The target is a response regulator receiver protein from the TACK group.

Target sequence: MRTTLAVILVVDDNTDLLGLNTFMLKNLDYDVITATNGEEAVAAYKTARPDIVIMDIKMPKMDGFDAFFKIKKMNQSAKIILISAYAIDEKKLLNAQSMGLLNVINKPYEFDDIEKLIKEHVGD

Starting nanobody, numbered sequentially rather than by an antibody scheme: EVQLVESGGGLVQAGESLRLSCAASGSLEIYTFYGWYRQPPGKQREGVAAIARSGSTAYAESVKGRFAISKANAKNTVYLQMNSLRPEDTAVYYCKVETRRSEYWGQGTQVTVSS

A model of the two together, with the target as the first chain:
């Protein structure tokens, strides 16, 4: 058993989905930090240095690709999963993959898809 | 500042149903998240069911298909319908509501399910 819980940063401008995913992650004994846009996500990463980031691409202000690149500049080993609803900018995707993007989850998704990826990349 | 009072708990036999109510002293409309949690004997408190302002829901795997969360804003009440109860559902059940900066909890209501 870990002496501290793994910390997950969840980023989504949809506050309903943000709250429900947080509820499910806390039931799996993770600490959860939330952000509602890319700028908040970058600030939260800098402060808390979470073990993994789960981030929606489409968000107001700073989108998920922009936030991904800024976080990777801070920590090249940052573990980041992006969530996409529609067609993805292929150039940005290839660039993110070259910088170690862990995965892209397409909407609609099940919470189990998120759980599987977290367990795969953040050991319990 | 809201106060939450849970009711509807009690002693029931396995397979029976209970409906928990969480009455709020003020408007529920200002919150973004509403939930039921439980603390089984000797264990940490765990999430049971949640409902967002929009009405979207989530459930712990152990209760999915058996429990249903709902809210009635006009009555300032959050509900948990618990069907097909099992001994492992025995716990103190707590209601919670949240804003972005604050969370509020009820005092809890005991549910005991005998085999």
């Amino acid at each position: 058993m870990r002496t501290t819980l793994a910390v997950i940063l969840v980023v989504d401008d949809n506050t309903d989905l943000l709250g429900l995913n947080t509820f499910m992650l806390k039931n799996l004994d993770y600490d959860v930090i939330t952000a509602t846009n890319g700028e908040e996500a970058v600030a939260a990463y800098k402060t808390a240095r979470p073990d993994i980031v789960i981030m929606d691409i489409k968000m107001p202000k700073m989108d998920g690709f922009d936030a991904f690149f800024k976080i990777k500049k801070m920590n090249q080993s940052a573990k980041i999963i992006l969530i996409s609803a529609y067609a993805i900018d292929e150039k940005k995707l290839l660039n993110a993959q070259s910088m170690g993007l862990l995965n892209v989850i397409n909407k609609p998704y099940e919470f189990d898809d998120i759980e599987k990826l977290i367990k795969e990349h953040v050991g319990d | 500042e809201v106060q939450l009072v849970e009711s509807g708990g009690g002693l029931v036999q396995a397979g029976e149903s209970l409906r928990l109510s969480c009455a709020a002293s003020g408007s529920l409309e200002i919150y973004t998240f509403y939930g039921w949690y439980r603390q089984p004997p000797g264990k940490q408190r765990e999430g049971v069911a949640a409902i967002a302002r929009s009405g979207s829901t989530a459930y712990a795997e152990s209760v999915k298909g058996r429990f249903a969360i709902s809210k009635a804003n006009a009555k300032n009440t959050v509900y948990l319908q618990m069907n097909s109860l099992r001994p492992e559902d025995t716990a103190v059940y707590y209601c919670k509501v949240e804003t972005r900066r604050s969370e509020y909890w009820g005092q809890g209501t005991q549910v005991t399910v005998s085999s």

All structures and effects on binding described here are computed, and none has been tested experimentally.

## Mutant 1: F33S

The binder's Phe33, in CDR1, rests against Gly19 and Phe23 on a target helix. Swapping it for serine likely disfavors complex formation strongly. The mutant has no reliable modeled pose, perhaps because a small polar side chain cannot cover this nonpolar patch.

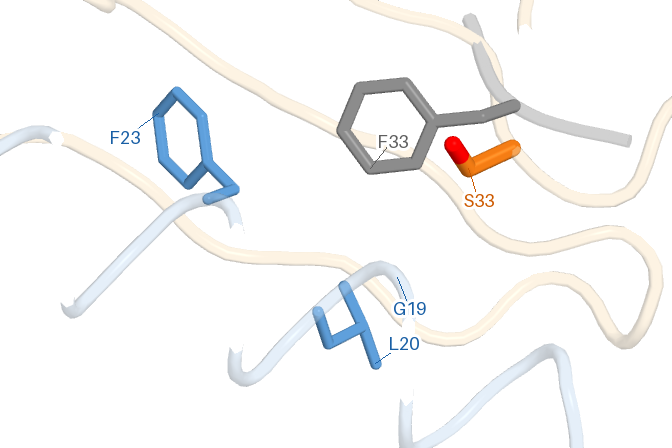
F33S beside target Gly19, Leu20 and Phe23, with the old side chain gray, the new one orange and target residues blue. The close-ups each come from a single predicted structure, whose polar contacts are dashed; the discussion ignores those that don't recur across predictions.

## Mutant 2: F33G

F33G removes the same ring from target Gly19 and Phe23. Predicted affinity falls sharply relative to the starting design. Again the binder cannot be placed with confidence, suggesting that position 33 needs some bulk.

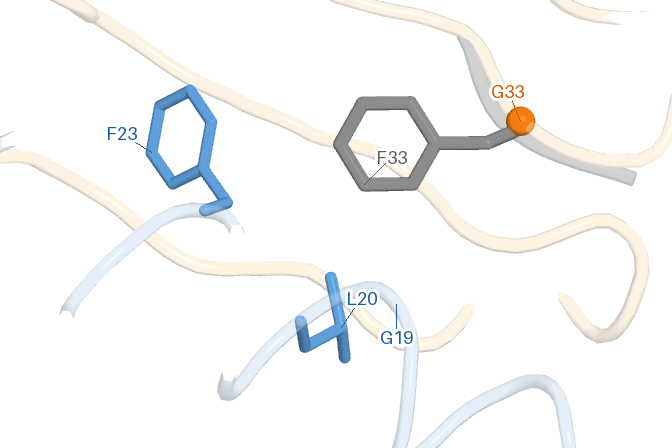
F33G laid onto the earlier pose, with target Gly19, Leu20 and Phe23.

## Mutant 3: A50M and S56F

In CDR2, Ala50 contacts target Phe23, while Ser56 only grazes target Leu20. Checked in silico, A50M with S56F looks like a downgrade. Met50 keeps the Phe23 contact, and Phe56 lies against target Asp16 and Leu20. However, the binder's Phe33 trades Phe23 for Asp16, and its Ala58 loses target Met24. The added bulk may displace useful nonpolar packing.

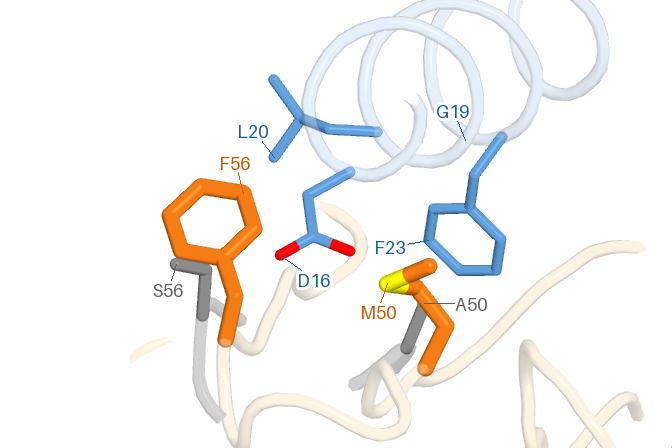
A50M and S56F with target Asp16, Gly19, Leu20 and Phe23.

## Mutant 4: A58Y and R100L

Ala58 in CDR2 sits against target Leu20, Phe23 and Met24; Arg100 in CDR3 has no consistent partner. Modeling suggests that A58Y with R100L greatly loosens binding. No dependable pose emerges. Tyrosine may be too large for alanine's niche, although the swaps cannot be judged separately.

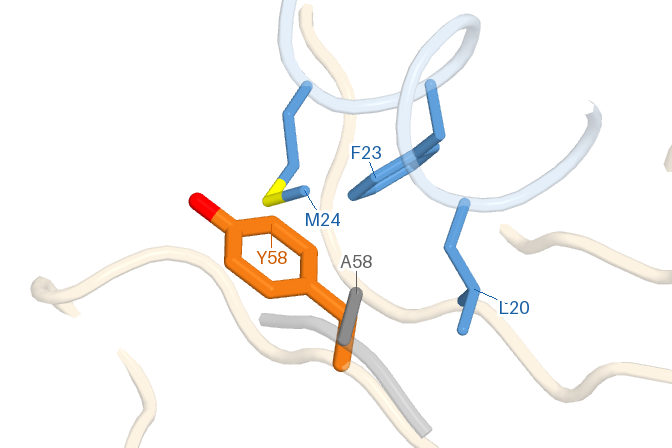
A58Y with target Leu20, Phe23 and Met24.

## Mutant 5: F33Y and S54A

F33Y adds a hydroxyl to the ring facing target Gly19 and Phe23, and S54A removes one from the CDR2 serine that hydrogen-bonds to target Asp16. The binder is predicted to hold the target much less tightly, and its placement becomes uncertain. A buried hydroxyl, a lost hydrogen bond or both could be responsible.

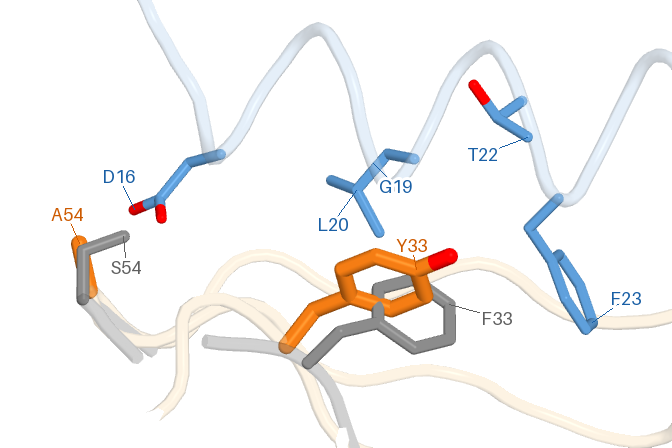
F33Y and S54A with target Asp16, Gly19, Leu20, Thr22 and Phe23.

## Mutant 6: Y59R

Tyr59 in CDR2 just brushes target Met24. Y59R likely leaves complex formation unaffected. Arginine makes equally marginal contact, so this side chain probably contributes little directly.

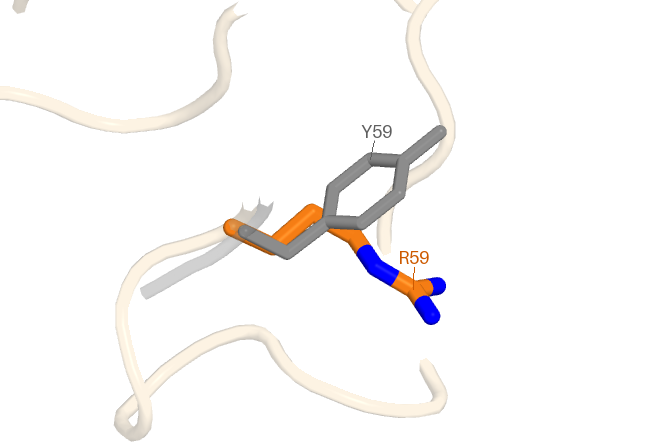
Y59R, with no target residue close enough to be drawn.

## Mutant 7: S54N

Ser54 hydrogen-bonds to target Asp16. For the S54N variant, predicted affinity rises, and it becomes the working design. Asn54 retains a hydrogen bond and also nestles against Asp16, while the backbone of the binder's Arg53 adds another bond to it. Asparagine seems to settle the loop more closely around this carboxylate.

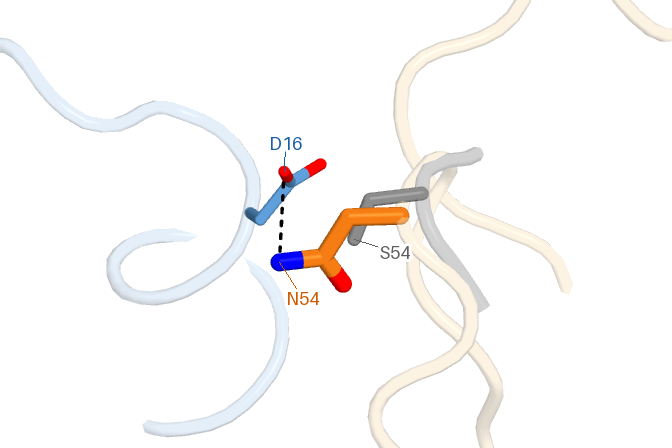
S54N with target Asp16.

## Mutant 8: T32Q and N54Q

Thr32 in CDR1 leans on target Thr15, and Asn54 engages target Asp16. In silico, T32Q with N54Q looks like a wash, so neither is kept. Gln32 only skims Thr15 and Asp16, while Gln54 lies against Asp16 and bonds to it through the backbone. The binder's Arg53 loses its bond, but its Phe33 gains target Leu20, which may compensate.

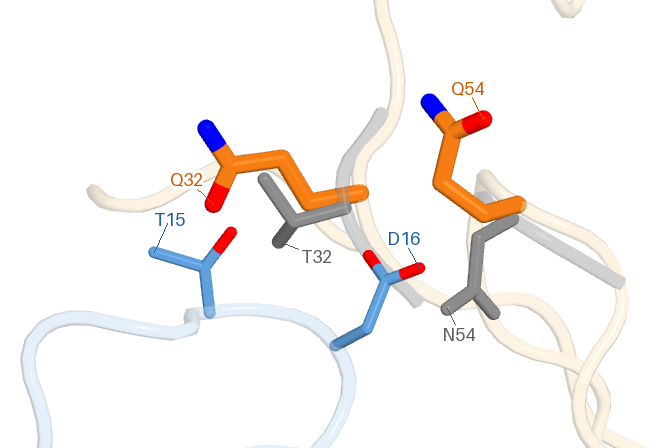
T32Q and N54Q with target Thr15 and Asp16.

## Mutant 9: F33L and R53K

Phe33 covers target Gly19 and Phe23, and Arg53 in CDR2 bonds to target Asp16 through its backbone. The modeled complex suggests that F33L with R53K tightens binding, and both join the working design.

Leu33 contacts Gly19 and Leu20, and Lys53 preserves the backbone bond. The binder's Arg100 now hydrogen-bonds to target Thr34, including its backbone, and rests on target Thr36. A more compact hydrophobic residue at 33 might let CDR3 approach, but neither swap is isolated.

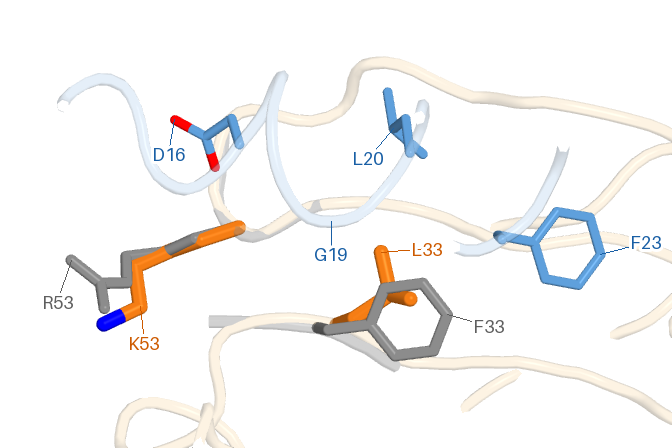
F33L and R53K with target Asp16, Gly19, Leu20 and Phe23.

## Mutant 10: A52P and R100L

Ala52 in CDR2 contacts target Asp16 and Leu20. Arg100 engages target Thr34 and Thr36 and, in the working design, also forms a salt bridge with target Glu40. With A52P and R100L, the modeled binder appears to bind less tightly.

Pro52 keeps alanine's contacts, but Leu100 merely grazes target Thr15 and Thr36, and the binder's Leu33 loses Leu20. Losing arginine's charge and hydrogen bonds is a plausible cause, though proline may contribute.

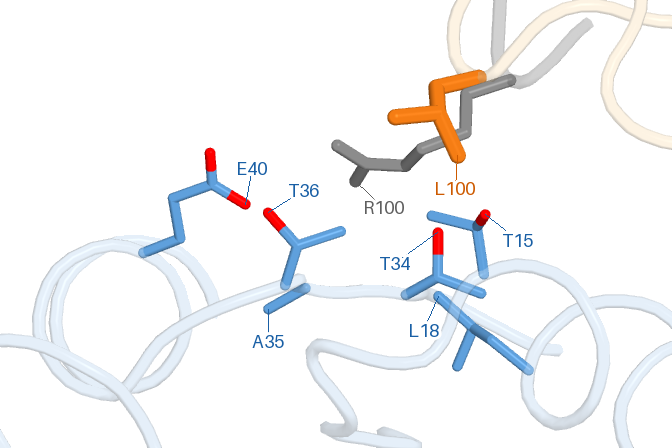
R100L with target Thr15, Leu18, Thr34, Ala35, Thr36 and Glu40.

## Mutant 11: S56G

Ser56 makes only glancing contact with target Leu20. S56G likely has no effect on complex formation and is not kept. Glycine stays just as peripheral, suggesting that the hydroxyl is dispensable.

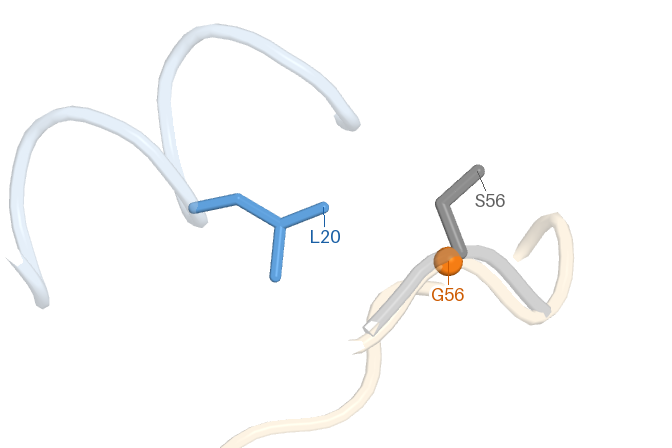
S56G with target Leu20.

## Mutant 12: A52N and A58W

Ala52 sits against target Asp16 and Leu20, and Ala58 against target Phe23 and Met24. For the A52N and A58W variant, computed affinity falls steeply. The binder adopts a different pose, with Asn52 on Phe23 and Trp58 across Asp16, Gly19, Leu20 and Phe23. The original arrangement probably lacks room for one or both larger residues.

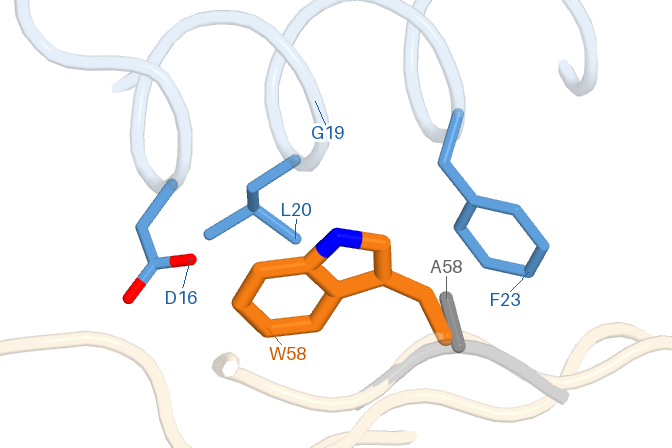
A58W with target Asp16, Gly19, Leu20 and Phe23, the old binder laid onto the new pose.

## Mutant 13: T57S

Thr57 in CDR2 lightly touches target Leu20. Checked computationally, T57S looks neutral, and threonine stays. Serine has the same faint contact, so the methyl group seems to add little.

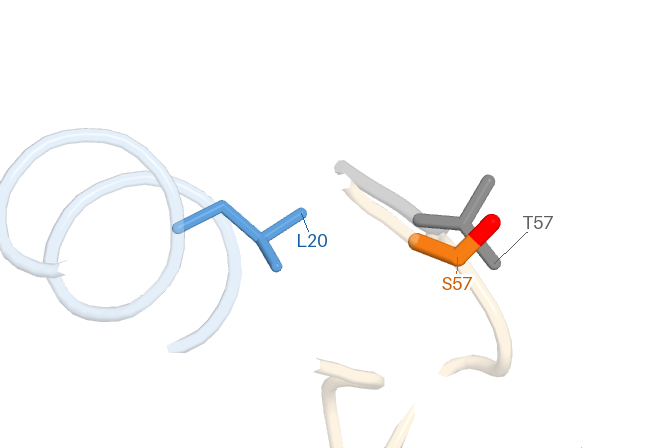
T57S with target Leu20.

## Mutant 14: I30A and T32E

Neither Ile30 nor Thr32, both in CDR1, holds a persistent target contact in the working design. Modeling suggests that I30A with T32E tightens binding, and both are carried forward. Ala30 and Glu32 also lack stable partners, so contacts do not explain the gain.

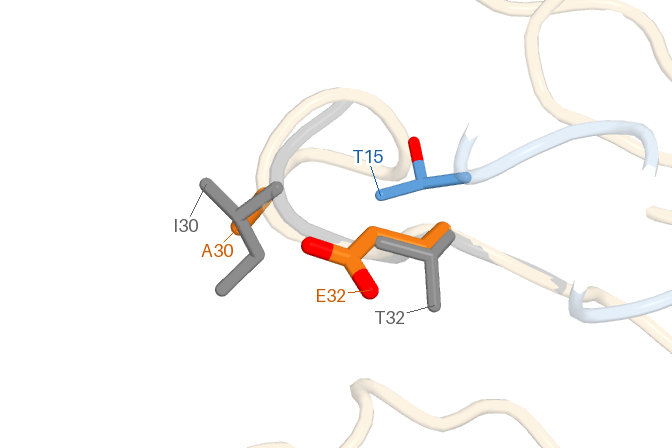
I30A and T32E with target Thr15.

## Mutant 15: L33I and R100L

Leu33 lies against target Gly19 and Leu20, while Arg100 engages target Thr34, Thr36 and Glu40. With L33I and R100L, predicted binding is weaker. Ile33 retains only Gly19, and Leu100 contacts target Thr15 instead of arginine's partners. The binder's Glu32 gains a hydrogen bond to Thr15, apparently too little to offset the losses.

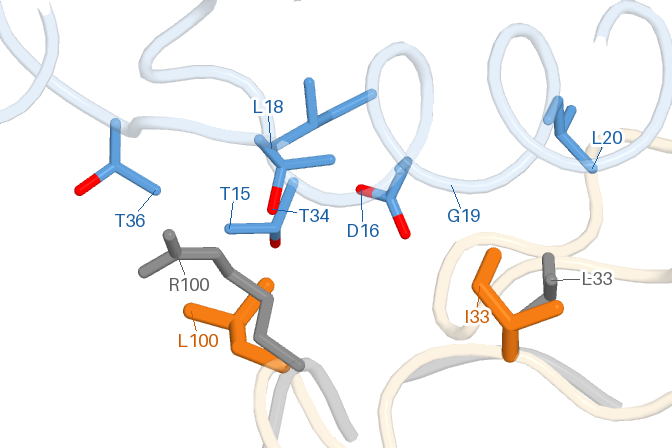
L33I and R100L with target Thr15, Asp16, Leu18, Gly19, Leu20, Thr34 and Thr36.

## Mutant 16: E32P and Y59I

Glu32 has no regular target partner, and Tyr59 skims target Met24. E32P with Y59I likely disfavors complex formation heavily. Pro32 brushes target Asp16, Ile59 still skims Met24, and the binder's Glu98 gains a salt bridge to target Lys26. These contacts do not account for the drop; proline might distort CDR1.

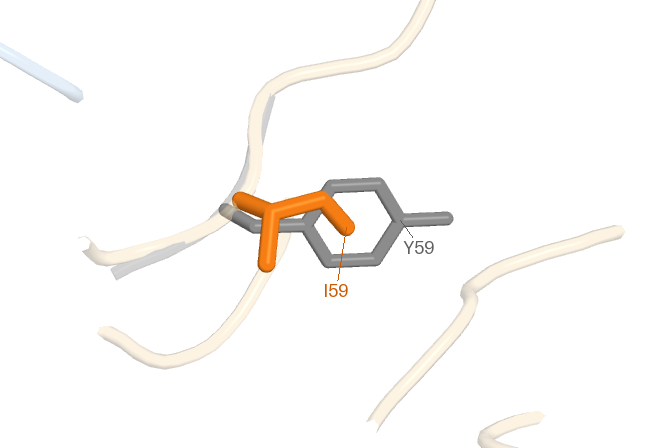
Y59I, with no target residue near enough to be drawn.

## Mutant 17: I51F and T57R

Ile51 and Thr57 in CDR2 both graze target Leu20. For the I51F and T57R variant, predicted affinity falls a long way. Phe51 loses that contact and Arg57 keeps it, a small change for so large an effect. Position 51 usually points into a nanobody's core, so phenylalanine may disturb the loop's support.

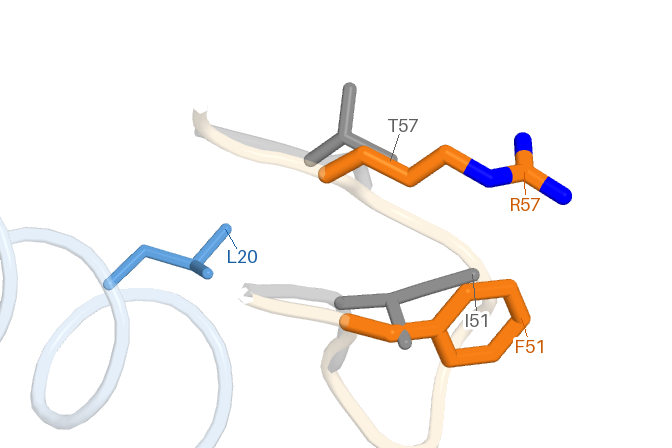
I51F and T57R with target Leu20.

## Mutant 18: N54K and T57W

Asn54 rests on target Asp16 and bonds to it through the backbone, while Thr57 brushes target Leu20. In silico, N54K with T57W looks like a step down. Both new residues keep those contacts, but the binder's Lys53 loses its backbone bond to Asp16. Lysine forms no salt bridge there, hinting that loop geometry matters more than added charge.

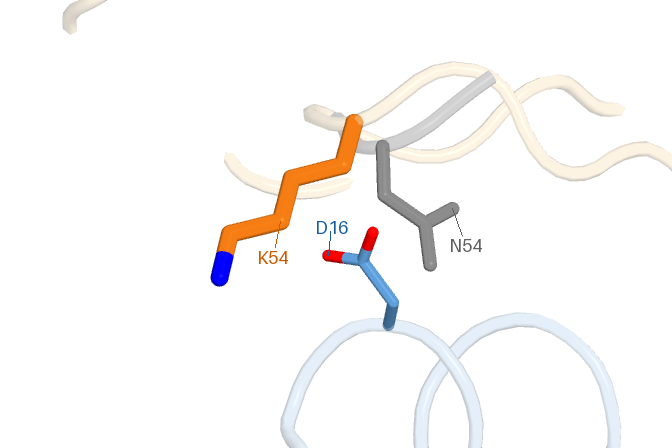
N54K with target Asp16.

## Mutant 19: L33I

Leu33 contacts target Gly19 and Leu20. The modeled complex suggests that L33I alone does not change binding, and leucine stays. Isoleucine keeps both contacts, so either branched shape seems to fit. This points to R100L as the likely cause of the loss in mutant 15.

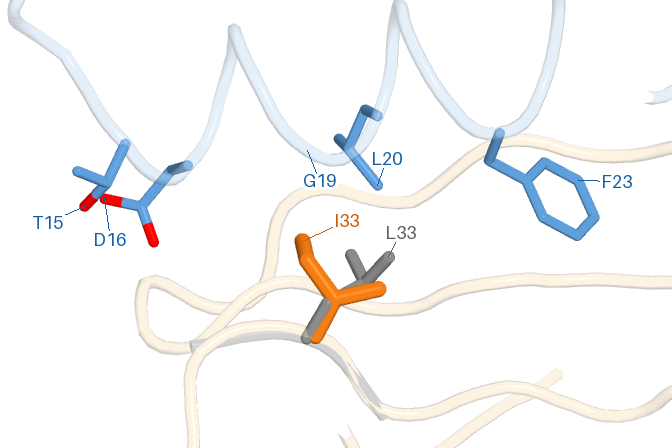
L33I with target Thr15, Asp16, Gly19, Leu20 and Phe23.

## What the target wants

The best design is mutant 14, carrying I30A, T32E, F33L, R53K and S54N. It has a confidently modeled interface and is predicted to bind far better than the starting nanobody.

Final sequence: EVQLVESGGGLVQAGESLRLSCAASGSLEAYELYGWYRQPPGKQREGVAAIAKNGSTAYAESVKGRFAISKANAKNTVYLQMNSLRPEDTAVYYCKVETRRSEYWGQGTQVTVSS

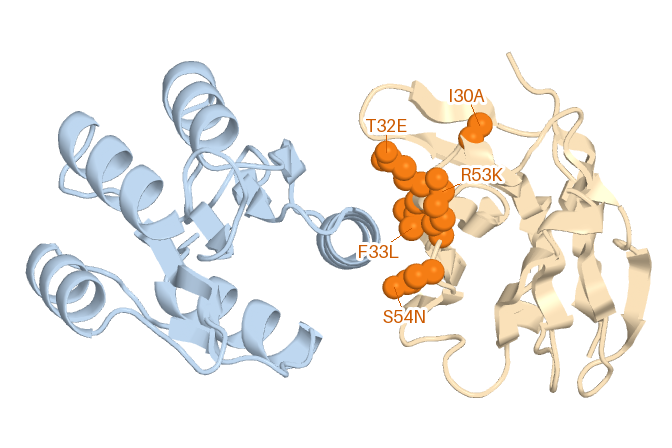
The final complex, with the target pale blue, the binder pale orange and side chains that differ from the start as orange spheres.

The predictions favor close nonpolar packing on the target's Gly19, Leu20, Phe23 and Met24. Binder position 33 suits leucine or isoleucine, whereas serine or glycine fares very poorly. Alanines at 50, 52 and 58 fit this surface, and every mutant enlarging one scores a predicted loss, though always alongside a second swap. In the framework, Tyr37 contacts target Phe23 and the Gly47 backbone bonds to target Asn27; neither is varied.

Two polar sites are also favored. Target Asp16 takes backbone hydrogen bonds from binder positions 53 and 54, with asparagine preferred over serine at 54. Target Thr34, Thr36 and Glu40 suit the long, charged Arg100, whose polar bonds leucine cannot supply.

Binder positions 56, 57 and 59 tolerate glycine, serine and arginine respectively, without predicted gain. The models favor keeping Ala30 and Glu32 together, for reasons that remain unclear. On the evidence of paired swaps, they discourage proline at 32, phenylalanine at 51 and bulky residues at 56 or 57.